# A minibinder against a DUF2470 domain-containing protein

Let's begin with a proline. It sits on a loop of our target, a DUF2470 domain-containing protein from an unclassified Deinococcus, and the starting binder gathers a strand and a helix around it. Everything said here about structures and binding comes from computational prediction, not from measurement.

Here is the target: MTTLPHLSAEEAAAIIDHVNEDHPAELLLLARAFTPAPTPDAAAVTALYPDGLDLQVTHAAGQDTYRVPFTTTDVPPKGRLRATVAAARAQLNEQP

And here is the 64-residue starting binder: QNFRVEHIRQVVLPDGEVLPPLIIPLVFPPGASIEEKARIAAEAIERNIAAAVAQHEEERRRRQ

A model of the two together, with the target as the first chain:
């Protein structure tokens, strides 16, 4: 298939559950790098799409939701998330 | 290169009516500071909410 495949609901839910349970620090990196949230306390994935995800970011003033695009779609969905986290780390290491 | 995210915003009018979720594109220049990202986001959010409310009011007037 040469186009971006659609995620099944079951596949998306499994990825969401795994990343929220096992990778909360990495999700916080996404919030810090790619969203305007001031000093975010936590982040969780609330939806997963073939080309991105919805990230719910918790901070002192409440919660906001952001749709974050993946940096690549040329790999399976877990690899897309991994690449996006790597980009977030790289961006944060470049900030003063 | 610029990077972008979309802020997904629920808008509730003073009378309690809930608008469809507003999707607000935010575009940040490379190397934008936390303060610059906050400024860009605040301006985009204010502009997009005002436009959505105005469009809703115009649609309501046309239905009357």

That proline is target Pro36. Against it lie Leu26 and Phe28 from the binder's second strand, and Lys37 and Ala41 from its helix. Nearby, the binder's first strand pairs with a target strand through backbone hydrogen bonds to target Thr65 and Arg67. Every substitution is in the binder, and each mutant is built from the running best and compared with it.

## The first strand and the proline loop

We start with Phe3 to Arg, and predicted binding is weaker. Phe3, on the first strand, rests against target Phe34 and Gln91, whereas the mutant cannot be placed reliably. A flexible, charged side chain is probably a poor replacement for ring-against-ring packing.

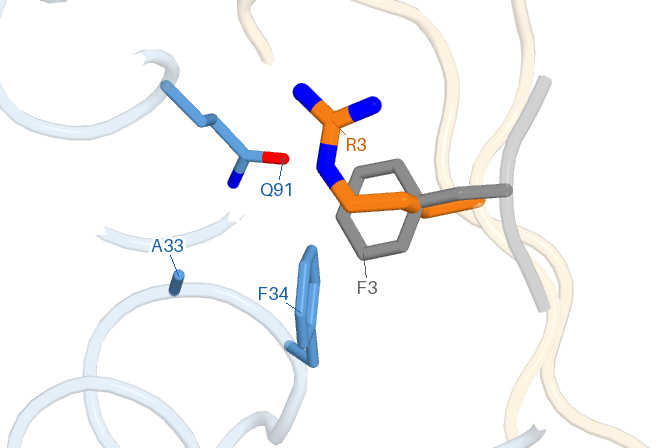
Phe3 to Arg, with the old side chain in gray, the new one in orange, and target Ala33, Phe34 and Gln91 in blue. The close-ups each come from a single predicted structure, whose polar contacts are dashed; the text goes by what most predictions agree on, which may be fewer bonds.

Now take Ile8 to Val, Ala32 to Phe and Ala38 to Ser. This mutant comes out far behind in the prediction, with no dependable pose. Ile8 lies against target Thr65 and Arg67, while the alanines only graze the target. Shortening Ile8 may cost packing, but we cannot separate the three substitutions.

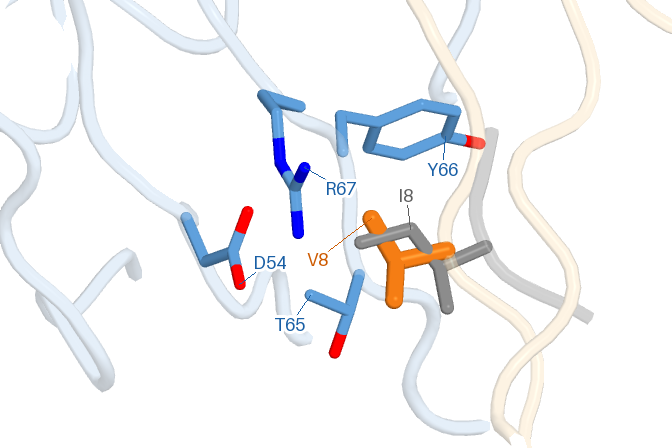
Ile8 to Val, beside target Asp54, Thr65, Tyr66 and Arg67.

Phe28 to Trp, by itself, gives a poorer predicted binder. The phenylalanine touches target Pro36, and the larger ring keeps that contact while reaching target Phe34 and Thr35 too. So we see more contact and a worse outcome, which the contacts do not explain.

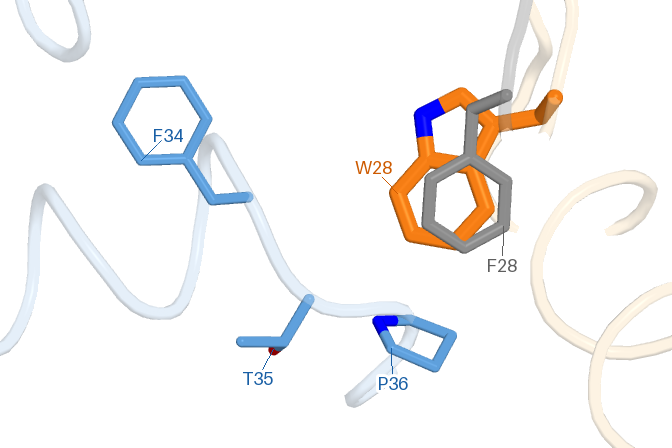
Phe28 to Trp, beside target Phe34, Thr35 and Pro36.

Together, Arg4 to Phe, Val5 to Leu and Lys37 to Phe are predicted to diminish binding sharply. Val5 sits against target Phe34 and Val68, and Lys37 hydrogen-bonds to the backbone of target Arg32 and Ala33. A phenyl ring cannot donate such bonds, which is one plausible cause, though the mutant's placement is too uncertain to check.

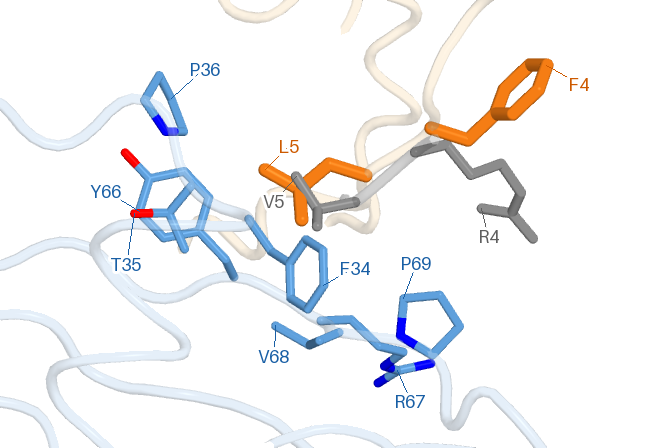
Val5 to Leu and Arg4 to Phe, near target Phe34, Tyr66, Val68 and Pro69.

With Glu6 to Gln and Leu26 to Ile, predicted binding is much weaker, and no convincing complex emerges. Glu6 pairs with target Arg67 through its backbone, as glutamine could too. Leu26 touches target Pro36 and Tyr66, so moving its branch point might spoil the fit, but losing a negative charge near the arginine might also matter.

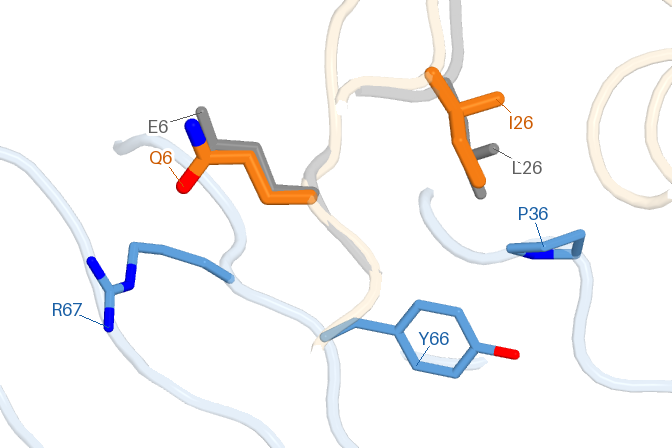
Glu6 to Gln and Leu26 to Ile, with target Pro36, Tyr66 and Arg67.

The mutant carrying Phe3 to Lys and Glu6 to Asp comes out behind in the prediction. Its pose is unresolved, but it again trades the ring facing target Phe34 for a positive charge. Aspartate is also a poor strand former, which could disturb the pairing with target Arg67.

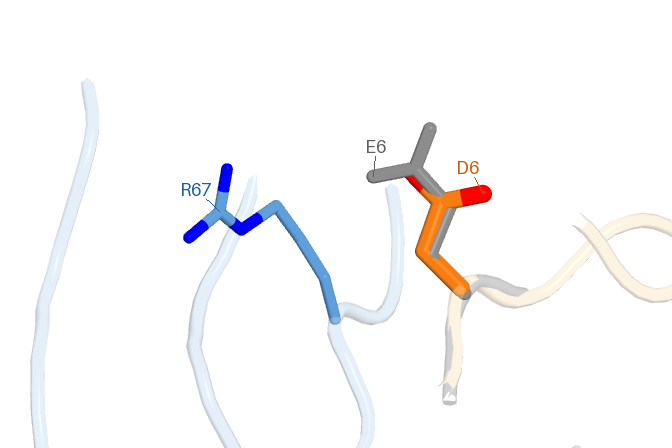
Glu6 to Asp, beside target Arg67.

## The binder's loop and the contacts on either side

Ala32 to Ile gives a better predicted binder, and it becomes the running best. The alanine, in a binder loop, only brushes target Gln95, and the isoleucine has no lasting contact with the target. Binder Leu26 even loses its packing on target Tyr66. The contacts offer no explanation for this gain.

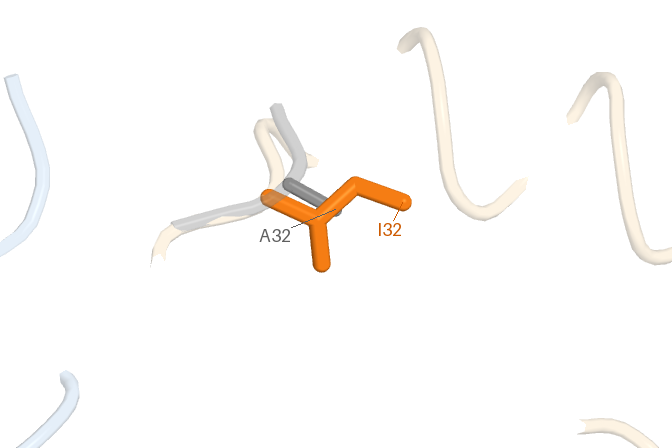
Ala32 to Ile, with no target residue close enough to be drawn.

On that background, Phe3 to Ser, Arg4 to Ala and Glu6 to Arg make predicted binding far weaker. We have no trustworthy pose to inspect. Serine is presumably too small to cover target Phe34, and the new arginine might be repelled by target Arg67.

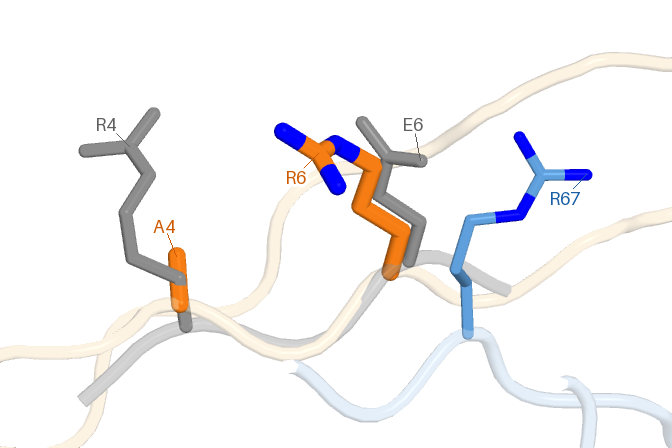
Glu6 to Arg and Arg4 to Ala, with target Arg67.

Next come Phe28 to His and Lys37 to Ala, which put the mutant far behind in the prediction. Both original residues lean on target Pro36, and here the lysine hydrogen-bonds to the backbone of target Arg32, Ala33 and Thr35. The mutant finds no clear placement, perhaps because it removes that amine and makes the neighboring ring more polar.

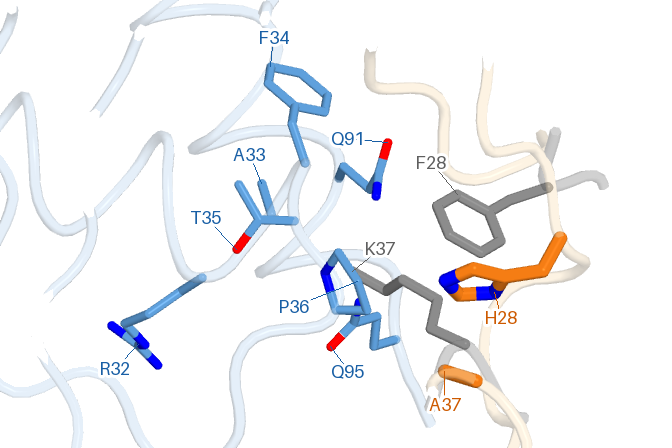
Lys37 to Ala and Phe28 to His, near target Arg32, Ala33, Thr35 and Pro36.

## The paired strands and the helix lysine

Val5 to Ile with Glu6 to Trp is predicted to boost binding, and both join the running best. Going in, Val5 touches target Tyr66 and Val68; isoleucine keeps those and reaches target Phe34 and Thr35. Trp6 preserves the backbone pairing with target Arg67 and lays its ring against that arginine and target Pro69.

Elsewhere, binder Leu26 regains target Tyr66, binder Ile34 meets target Ala37, and binder His7 bonds to the backbone of target Thr65, while binder Lys37 loses its bond to target Thr35. Fuller packing along the strand is a likely reason for the gain, though neither substitution can claim it alone.

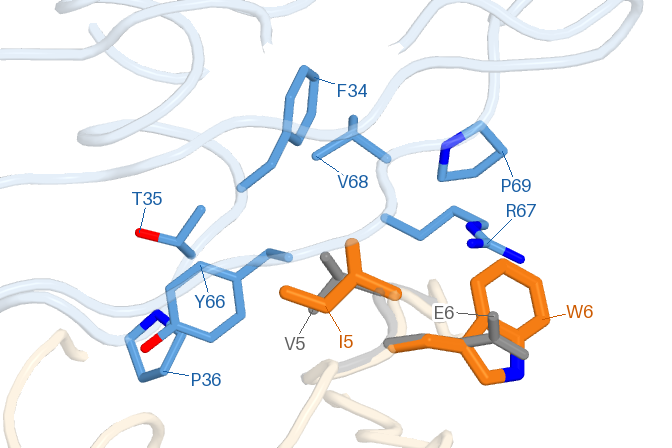
Val5 to Ile and Glu6 to Trp, with target Phe34, Thr35, Tyr66, Arg67, Val68 and Pro69.

Change Phe3 to Tyr, Arg4 to Tyr and Trp6 to Tyr, and we get a poorer predicted binder. Tyr3 stays on target Phe34 and adds a hydrogen bond to the backbone of target Ala33, while position 4 still hardly reaches the target. Tyr6 keeps target Arg67 but loses target Pro69, and binder His7 drops its bond to target Thr65. Those losses may outweigh the new bond.

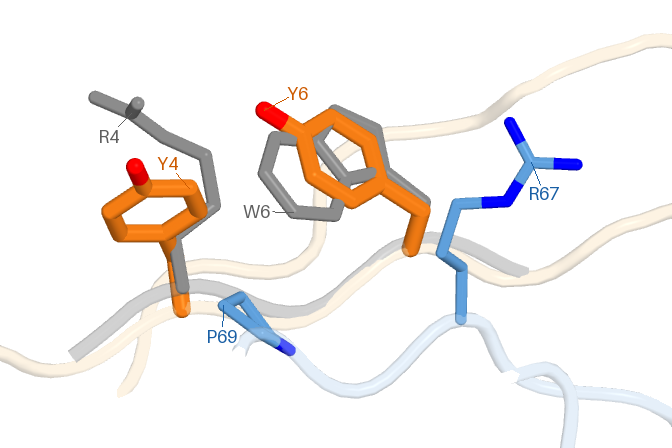
Trp6 to Tyr and Arg4 to Tyr, beside target Arg67 and Pro69.

For Leu26 to Val plus Lys37 to Tyr, predicted binding is much weaker and the pose is uncertain. Valine may be too short to span target Pro36 and Tyr66 as leucine does. A rigid tyrosine may also be unable to reproduce the lysine's bond to the backbone of target Ala33.

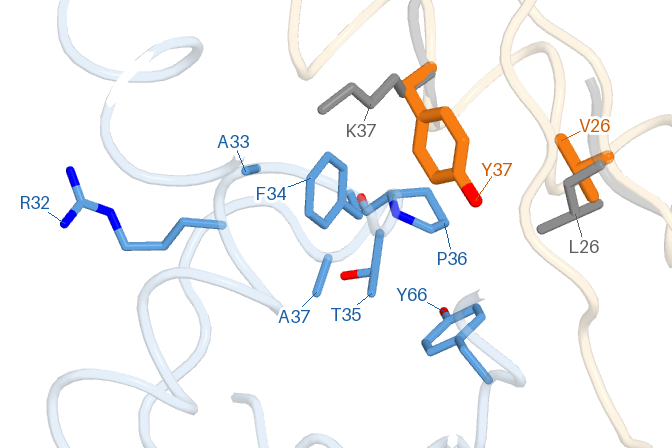
Lys37 to Tyr and Leu26 to Val, laid onto the earlier design's pose, near target Ala33, Pro36 and Tyr66.

His7 to Gln leaves predicted binding about level, so the running best keeps histidine. That ring lies against target Asp64 and Tyr66 and bonds to the backbone of target Thr65. Glutamine stays on the tyrosine and bonds to the aspartate instead, apparently an even trade.

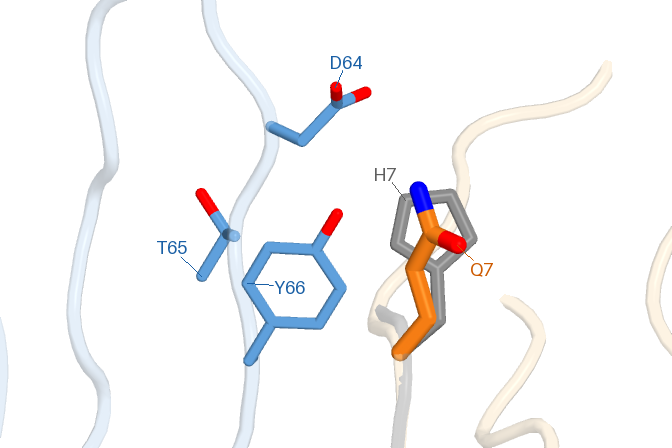
His7 to Gln, beside target Asp64, Thr65 and Tyr66.

Pairing Phe3 to Tyr with Lys37 to Ile is predicted to diminish binding greatly, and yields no reliable complex. We have already seen Tyr3 sit against target Phe34 in another mutant. Suspicion therefore falls on the isoleucine, whose side chain cannot bond to the backbone of target Ala33, but that remains an inference.

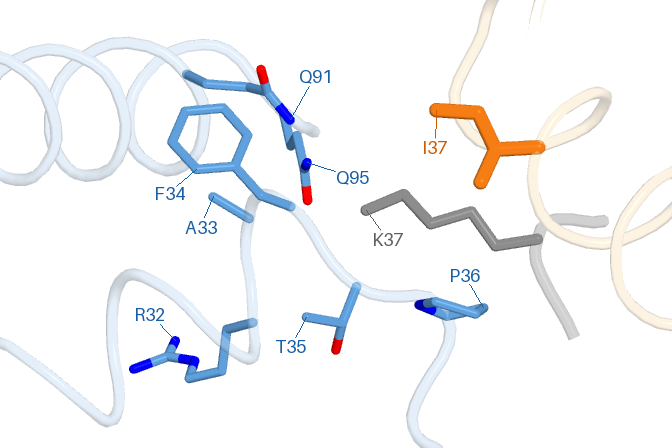
Lys37 to Ile, near target Arg32, Ala33, Phe34 and Pro36.

Ile5 to Tyr, alone, comes out far behind in the prediction. Isoleucine nestles among target Phe34, Thr35, Tyr66 and Val68, and with tyrosine the binder has no settled position. This space accepts valine and isoleucine, so a long ring with a polar tip is probably too much for it.

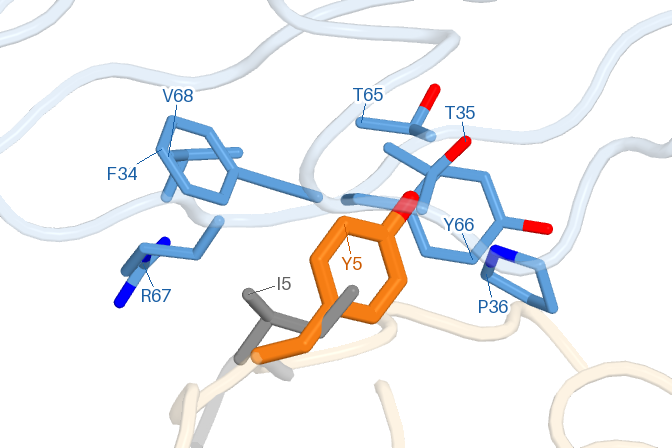
Ile5 to Tyr, laid onto the earlier design's pose, among target Phe34, Thr35, Tyr66 and Val68.

## Around the target's aspartates

His7 to Ser, Arg9 to Tyr and Ala41 to Glu make a far poorer predicted binder, with no credible pose. Arg9 has no persistent target contact to lose. Serine may give up histidine's packing on target Asp64 and Tyr66, and glutamate brings bulk and charge to where alanine meets target Pro36. Any of the three could contribute.

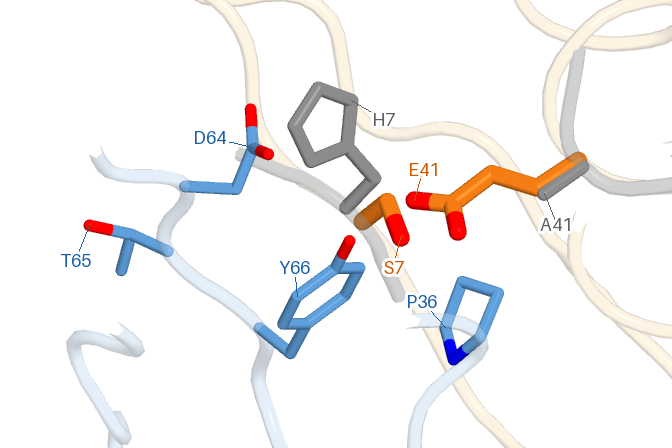
His7 to Ser and Ala41 to Glu, laid onto the earlier design's pose, with target Pro36, Asp64, Thr65 and Tyr66.

With His7 to Gln, Ile8 to Tyr and Ala38 to Met, predicted binding is stronger, and all three enter the running best. Tyr8 retains isoleucine's backbone pairing with target Thr65 and its packing on target Thr65 and Arg67. It adds packing on target Asp54 and Tyr66, and hydrogen bonds to target Asp54 and Arg67. Gln7 again bonds to target Asp64, and Met38 reaches target Pro38, where alanine only skimmed target Pro36.

Binder Lys37 recovers its bond to target Arg32, while binder Ile5, Leu26 and Ile34 lose target Val68, Tyr66 and Ala37, respectively. Since Gln7 alone makes little difference, the gain probably involves Tyr8, Met38 or both.

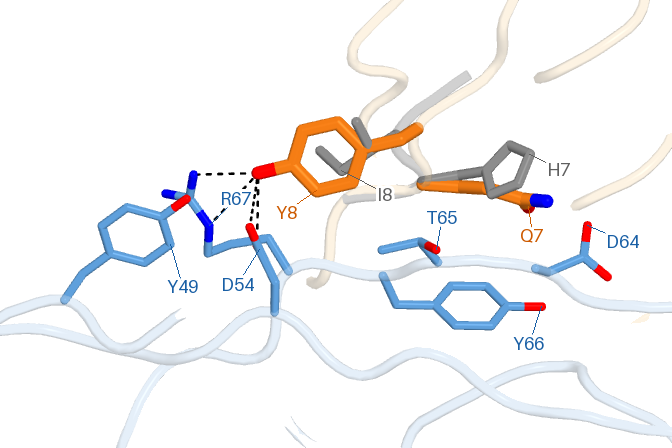
Ile8 to Tyr and His7 to Gln, with target Tyr49, Asp54, Asp64, Thr65, Tyr66 and Arg67.

## The whole interface

That mutant is our overall best, and its predicted binding is far stronger than the starting design's, with a confidently modelled interface. It carries Val5 to Ile, Glu6 to Trp, His7 to Gln, Ile8 to Tyr, Ala32 to Ile and Ala38 to Met.

Here is its sequence: QNFRIWQYRQVVLPDGEVLPPLIIPLVFPPGISIEEKMRIAAEAIERNIAAAVAQHEEERRRRQ

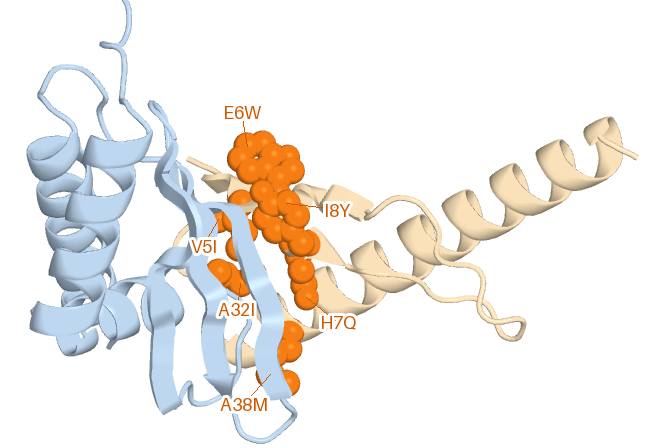
The whole final complex, with the target in pale blue, the binder in pale orange, and side chains that differ from the start as orange spheres.

So what does this target want? Bearing in mind that most substitutions come in groups, the predictions favor a binder strand paired with target Thr65 and Arg67. Along it, they favor phenylalanine at 3, a compact, branched isoleucine at 5, a broad tryptophan at 6, histidine or glutamine at 7, and a tyrosine at 8 that both packs and hydrogen-bonds.

Around the target's proline loop, they favor nonpolar binder residues: Leu26, Phe28, Ile34, Met38 and a small Ala41. They also favor keeping binder Lys37 to bond with the backbone at the end of the target's helix, since every mutant that replaces it falls far behind, although none replaces it alone. Binder Ile32 helps in the prediction for reasons we cannot see.

What they argue against is a charged or small polar residue at binder position 3, tyrosine at 5 and tryptophan at 28. A larger side chain seems to help only where this target has room and matching chemistry for it.